# Shaping a minibinder against limonene-1,2-epoxide hydrolase

An aspartate on a loop of limonene-1,2-epoxide hydrolase, from Actinomycetes, places a negative charge beside a helical surface rich in alanine and glycine. This site is the target for a series of variants of a 94-residue minibinder. All structures and changes in binding described here come from computer prediction, not laboratory measurement.

Target sequence: MGIRQEAPVRELLRLFDEGDFVGNMDRLLAQFTEDATYQMSVPGREALRGRELIAKELARQAGDYSDCVCEILTVVSDDRHVVTERIDHVTMLHDGTRVSNPLLAIFEVNDDGRIVAWREYWDALSLSHRMGVDPGTMLGLMGLETA

Starting binder: HSPFRRHLRRVRATFGLQQGERYGDKDPKKYIENVREFREKLGEILYDFMLDYKAARARLAAAGKPNSPELDAELKKVDDKAMKNMDELLAEFS

Here is the predicted structure of the unmutated complex.
């Protein structure tokens, strides 16, 4: 029974749903420990450690999309982990199209109810197609492009 | 939808159309490089925007004026600064 552990995760997702999350970034960051990790894609570039690097990455994402709706399908939790199965719906800023991305995310939450780790699993090829983004650009964003 | 969000959307869309026309099929490596550089620099502008918003809210709350016309005026200045920086960034890639 991880209902207490679910609270910071549900609050994080709710803050994204407020649409203009970059203006409320301090409330987003408050859900994490100071040295928490965030990995936006698995596999992908190494997890970012610390609120400053997490904030910088989320600020970069705010330049990619807007009007996020996190549609939660399933939540499973224990004393330390929360897994969310979701479809995240966003508006791409470059062309105004609405894009949906099925994903699964795992969070580690400590006894104080703060997120220690957050990583996401999704299909990059499918998403690049739906976003209208060429696969090379997507690989670059994920940190998987070879020079 | 706020003027800031509309401006951000316009800048991002303008950048995408411009770079796609100039480099898309003709020089895909240059296109990717410019998208990544723009994304990084726009992210820095938005990060600074977040810090400025936080500072303005903290300052006005400490003055006993949360959710006040004075706060609204300060947040408008933060919006205007970020939007100006976005325009300058877009011009770098013109």
């Amino acid at each position: 029974m991880g209902i207490r552990q679910e609270a910071p995760v549900r609050e994080l997702l709710r803050l994204f749903d407020e649409g203009d999350f970059v203006g409320n970034m301090d409330r987003l960051l408050a859900q994490f420990t100071e040295d928490a990790t965030y990995q936006m894609s698995v596999p992908g570039r190494e997890a970012l450690r610390g609120r400053e690097l997490i904030a910088k990455e989320l600020a970069r994402q705010a330049g990619d999309y807007s009007d996020c709706v996190c549609e939660i399908l399933t939540v499973v939790s224990d004393d330390r982990h929360v897994v969310t199965e979701r479809i995240d719906h966003v508006t791409m800023l470059h062309d105004g199209t609405r894009v949906s991305n099925p994903l699964l995310a795992i969070f580690e939450v400590n006894d104080d109810g703060r997120i220690v780790a957050w990583r996401e699993y999704w299909d990059a090829l499918s998403l690049s197609h739906r976003m209208g983004v060429d696969p090379g650009t997507m690989l670059g964003l994920m940190g998987l492009e070879t020079a | 939808h706020s003027p800031f969000r509309r401006h951000l959307r316009r800048v991002r869309a303008t950048f995408g159309l411009q770079q796609g026309e100039r480099y898309g099929d003709k020089d895909p490596k240059k296109y990717i490089e410019n998208v990544r550089e723009f994304r990084e620099k726009l992210g820095e502008i938005l990060y600074d925007f977040m810090l400025d918003y936080k500072a303005a809210r903290a300052r006005l709350a400490a003055a006993g004026k949360p959710n006040s016309p004075e706060l609204d005026a300060e947040l408008k200045k933060v919006d205007d600064k970020a939007m100006k920086n976005m325009d300058e960034l877009l011009a770098e890639f013109s």

That aspartate is the target's Asp67, and it forms salt bridges with Arg5 and Arg9 on the binder's first helix. The binder's second helix covers the neighbouring helical surface. Each mutation is made on the working design, the best so far, beginning with the starting binder.

## The helical face and its flanks

Is changing the binder's tyrosine 53 to arginine harmful or helpful? Very harmful, the prediction says. Tyr53, on the second helix, rests against the target's Gly23, whereas arginine finds no lasting partner. Glycine leaves its backbone exposed, and in this design a flat ring probably covers it better than a flexible, charged chain.

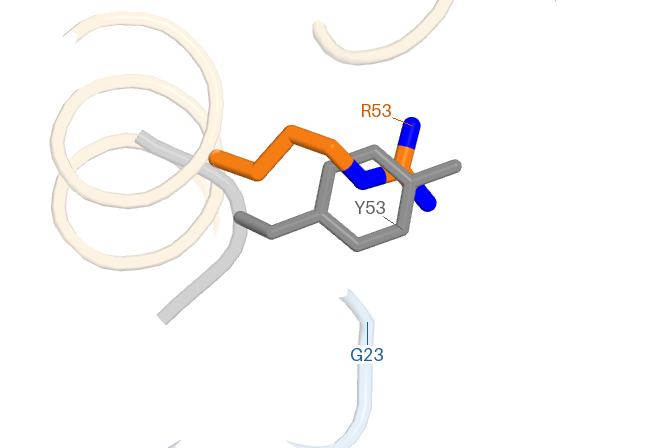
Tyrosine 53 to arginine beside target Gly23, with the old side chain gray, the new one orange and the target blue. The close-ups each come from a single predicted structure, whose polar contacts are dashed; the description keeps to bonds found in a majority of the models.

Following leucine 46 to phenylalanine, how does the binder compare with the working design? It is predicted to bind far worse. Leu46, on the second helix, sits against the target's Ala59 and Ala62, and with phenylalanine the binder cannot be placed reliably. The small alanines may let the helices approach too closely to admit a ring.

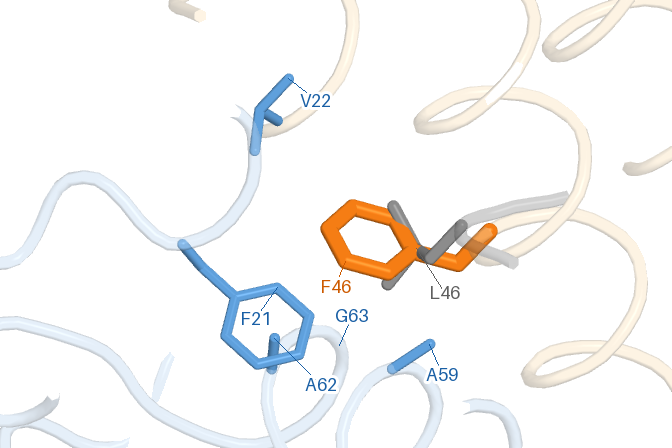
Leucine 46 to phenylalanine, with target Phe21, Val22, Ala59, Ala62 and Gly63.

If the arginine 12 to tyrosine variant were made, would it lose grip on the target? Yes, its grip is expected to loosen greatly. Arg12, on the first helix, lies along the target's loop residues Leu93 and His94. The variant has no dependable modelled position, so it is only an inference that a rigid ring follows this loop less well than arginine's long chain.

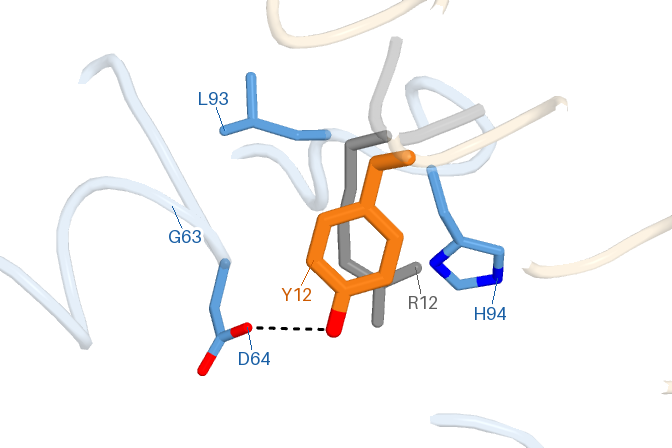
Arginine 12 to tyrosine, with target Gly63, Asp64, Leu93 and His94.

Is the lysine 54 to arginine variant a weaker or stronger partner? Much weaker, as computed. Lys54, on the second helix, touches the target's Asp26. Arginine keeps that contact and adds a salt bridge, so the contacts do not explain the loss.

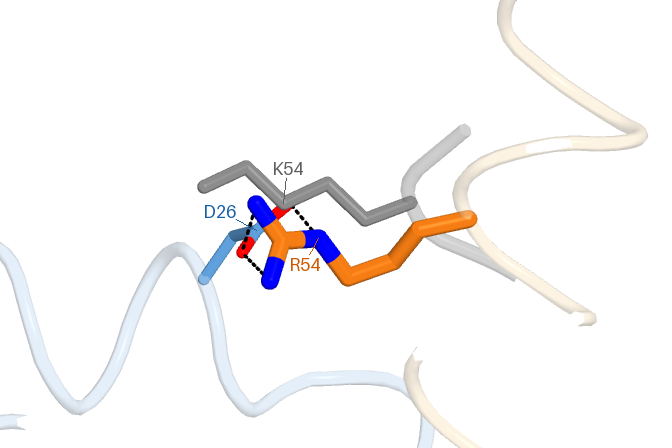
Lysine 54 to arginine beside target Asp26.

Does pairing leucine 8 to isoleucine with isoleucine 32 to histidine harm or help? It harms predicted binding severely. Leu8 on the first helix meets the target's Leu93, and Ile32 on the second meets its Thr137. With both replaced, the binder's placement becomes uncertain. Isoleucine branches closer to the backbone than leucine, and histidine adds polarity, but neither mutation can be blamed alone.

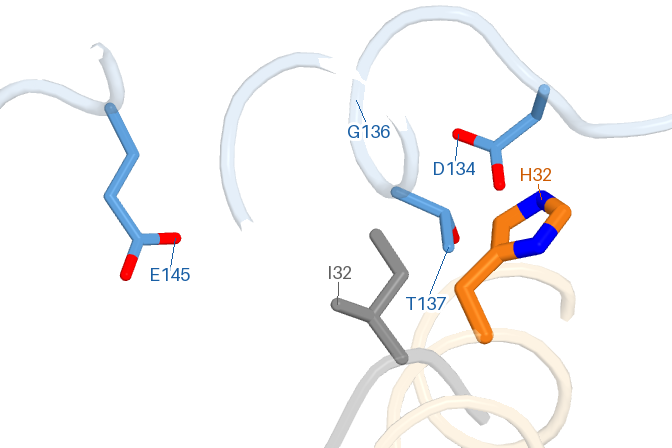
Isoleucine 32 to histidine, with target Asp134, Gly136, Thr137 and Glu145.

After leucine 17 to lysine, how does binding compare with that of the working design? It is comparable in the model, and the mutation is not kept. Neither side chain at this first-helix position holds on to the target. Elsewhere, the binder's Arg39 loses its salt bridge to the target's Glu57 and its packing against Asp64, at no apparent cost.

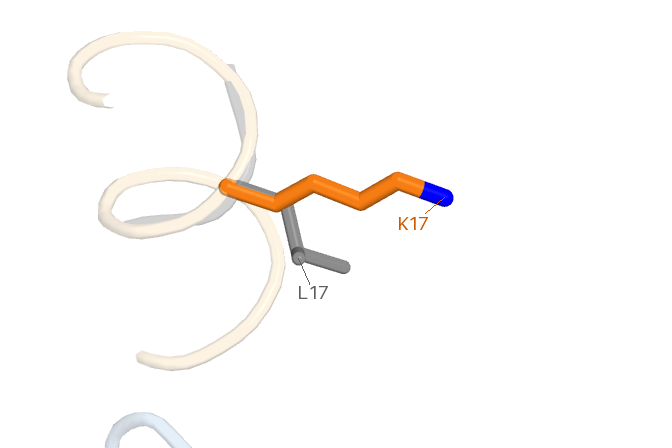
Leucine 17 to lysine, with no target residue near enough to draw.

Would changing tyrosine 47 to tryptophan loosen the binder's hold? Yes, the predicted hold weakens sharply. Tyr47, on the second helix, lies over the target's Ala55 and Lys56, while the tryptophan design yields no trustworthy arrangement. The larger double ring may not fit this stretch of helix.

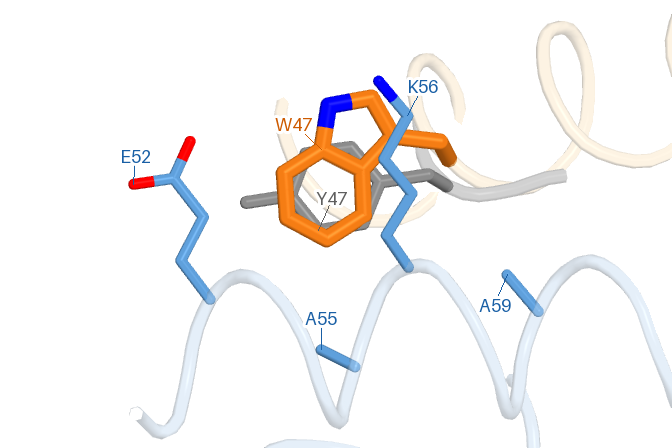
Tyrosine 47 to tryptophan, with target Glu52, Ala55, Lys56 and Ala59.

## Around the Asp67 loop

Does arginine 9 to threonine make a weaker or stronger partner? A far weaker one, by prediction. Arg9 pairs with the target's Asp67 and leans on Leu93, and without it the model cannot settle the binder in place. Short, neutral threonine cannot form the salt bridge, on which this working design may depend.

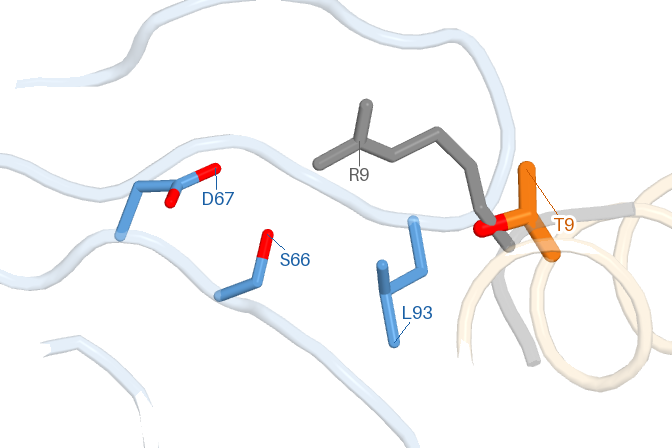
Arginine 9 to threonine, with target Ser66, Asp67 and Leu93.

Is arginine 9 to lysine, together with tyrosine 47 to tryptophan, harmful or helpful? Strongly harmful to modelled binding. No reliable complex emerges, so the fate of the old contacts with the target's Asp67, Leu93, Ala55 and Lys56 is unknown. Tryptophan is already damaging alone, which leaves open whether lysine's positive charge can stand in for arginine's.

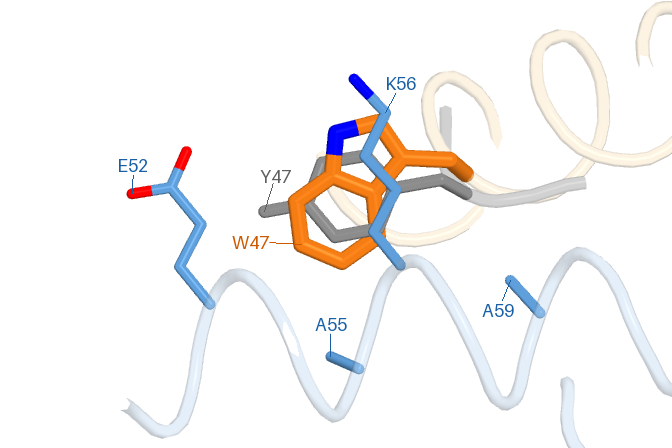
Tyrosine 47 to tryptophan in the paired design, with target Glu52, Ala55, Lys56 and Ala59.

Following arginine 5 to glutamine, how does the binder measure up? It is predicted to bind better, and it becomes the working design. Arg5's salt bridge to the target's Asp67 gives way to a hydrogen bond from Gln5 to Asp20, on another target loop. The binder's His1 now touches Asp67 and hydrogen-bonds to it. With Arg9 already paired there, a neutral donor may ease the crowding of positive charge.

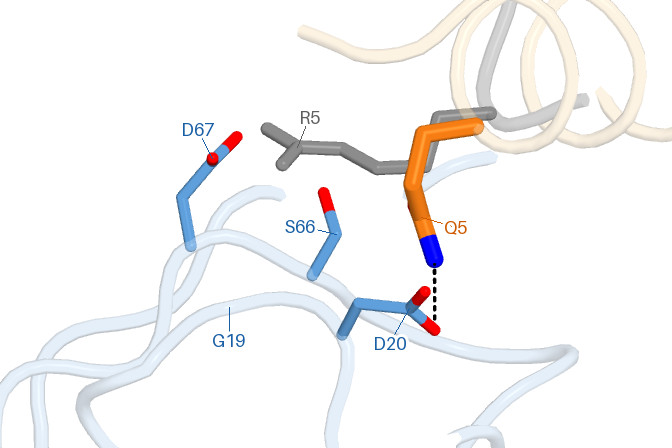
Arginine 5 to glutamine, with target Gly19, Asp20, Ser66 and Asp67.

## The patch from Val22 to Asp26

If methionine 50 were changed to tyrosine, would the binder lose grip? No, its grip is expected to tighten, and the mutation is carried forward. Met50, on the second helix, contacts the target's Met25. Tyrosine keeps that contact and also reaches Asp26, hydrogen-bonding to it, while the binder's Lys54 gains a salt bridge to the same aspartate. A ring tipped with a hydroxyl seems to suit this partly greasy, partly acidic patch. The gain comes even though the binder's Tyr53 and Arg57 let go of Gly23, and its Arg39 parts from Glu57.

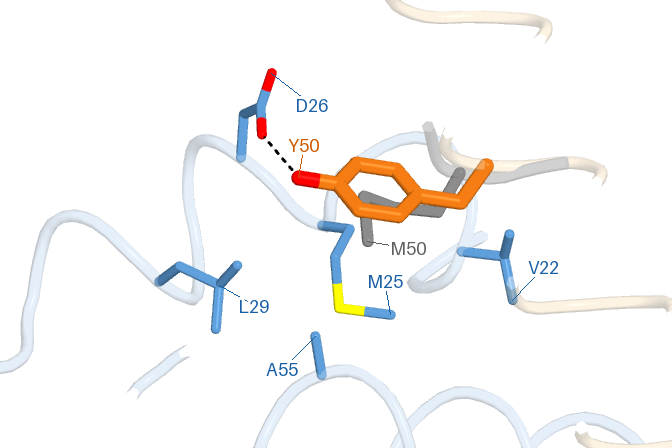
Methionine 50 to tyrosine, with target Val22, Met25, Asp26, Leu29 and Ala55.

Is a design with phenylalanine 49 to valine and tyrosine 53 to arginine a weaker or stronger partner? Stronger, the prediction suggests, and both second-helix mutations join the working design. Valine retains phenylalanine's contact with the target's Val22, Arg53 only grazes Val22 and Gly23, and the binder's His1 loses its hydrogen bond to Asp67. These contacts do not account for the gain, and neither mutation can be credited alone. Tyr53 has already left Gly23 in the preceding design, which may be why arginine is now tolerated.

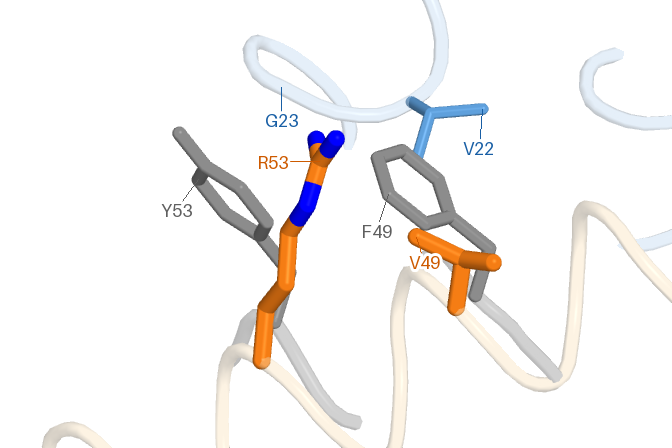
Phenylalanine 49 to valine and tyrosine 53 to arginine, with target Val22 and Gly23.

Is lysine 54 to tyrosine harmful or helpful? Harmful, as modelled, so lysine stays. Tyrosine still touches the target's Asp26 but has no charge for the salt bridge. Farther away, the binder's Ile32 and Arg36 lose contact with the target's Leu141, and Arg36 loses its hydrogen bond to the Gly140 backbone. Charge may contribute, but arginine's poor showing here in the starting binder suggests that shape matters too.

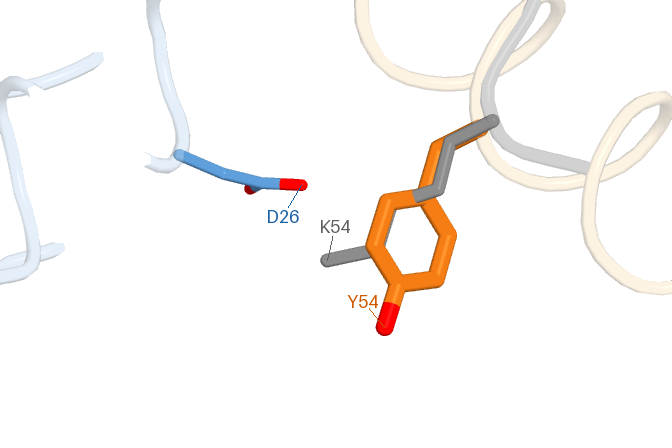
Lysine 54 to tyrosine beside target Asp26.

## The Leu93 loop and the Leu141 helix

With alanine 13 to glycine and isoleucine 32 to valine, how does the binder compare with the working design? Its computed binding is about the same, and neither mutation is kept. On the first helix, glycine skims the target's Leu93 and His94 just as alanine does. Valine preserves isoleucine's contacts with Thr137, Gly140 and Leu141, so a smaller branched side chain appears sufficient.

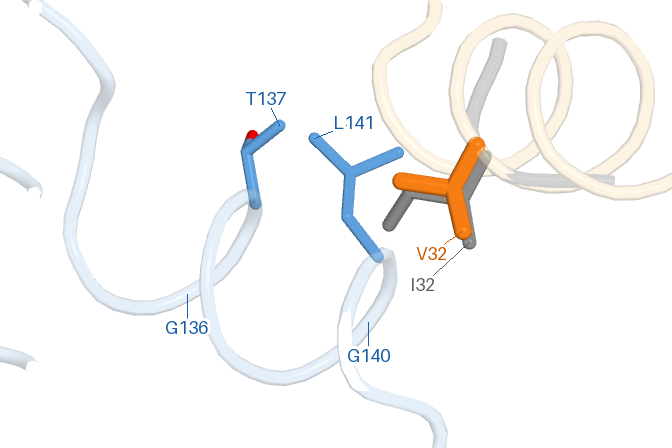
Isoleucine 32 to valine, with target Gly136, Thr137, Gly140 and Leu141.

Would arginine 9 to threonine, made on the present working design, loosen its grip? No, the predicted grip stays much the same, and arginine is retained. Threonine keeps the contact with the target's Leu93 but gives up the Asp67 salt bridge and a hydrogen bond to Ser66. Meanwhile, the binder's His1 regains its hydrogen bond to Asp67, and its Leu8 meets Gly63. The same mutation is very costly in the starting binder, so the intervening changes may have made the interface less reliant on Arg9.

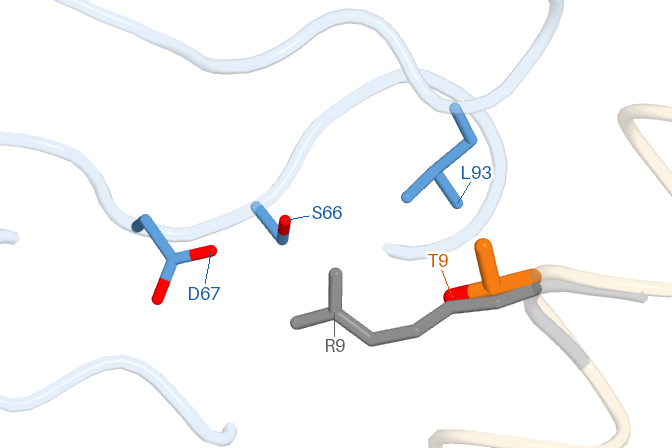
Arginine 9 to threonine in this working design, with target Ser66, Asp67 and Leu93.

## The whole interface

The best design combines arginine 5 to glutamine, phenylalanine 49 to valine, methionine 50 to tyrosine and tyrosine 53 to arginine. It is predicted to bind far better than the starting binder.

Its sequence: HSPFQRHLRRVRATFGLQQGERYGDKDPKKYIENVREFREKLGEILYDVYLDRKAARARLAAAGKPNSPELDAELKKVDDKAMKNMDELLAEFS

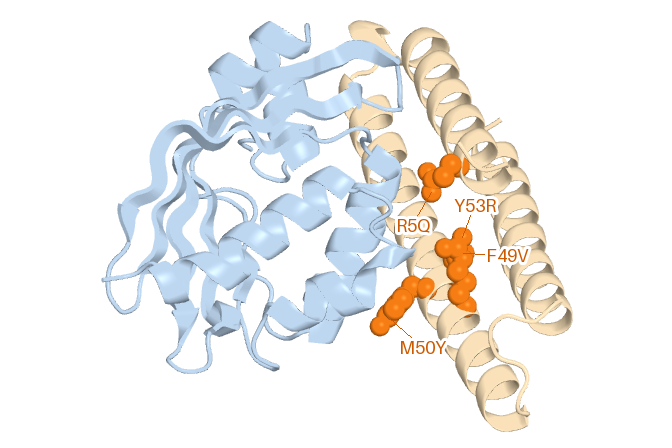
The final complex, with the target pale blue, the binder pale orange and side chains that differ from the start as orange spheres.

What does this target want from a binder? Along the second helix, the predictions favor closely fitted side chains: Leu42 against the target's Gly63, Leu46 against Ala59 and Ala62, Tyr47 over Ala55 and Lys56, and Val49 against Val22. A branched, nonpolar residue at binder position 32 suits the target's Thr137 and Leu141.

For the target's acidic residues, the predictions favor particular polar partners: Tyr50 and Lys54 for Asp26, and neutral glutamine at position 5 near Asp20. The binder's Arg36 and Arg39 form salt bridges with Glu145 and Asp64, respectively, though neither is varied here. On the first helix, Arg12 lies along the target's Leu93 and His94 and hydrogen-bonds to the Gly63 backbone, while Arg9 pairs with Asp67.

The predictions argue against larger rings at binder positions 46 and 47, tyrosine at 12, and arginine or tyrosine at 54. Positions 9 and 53 depend on their surroundings, so mutations there are best judged in the design that will carry them.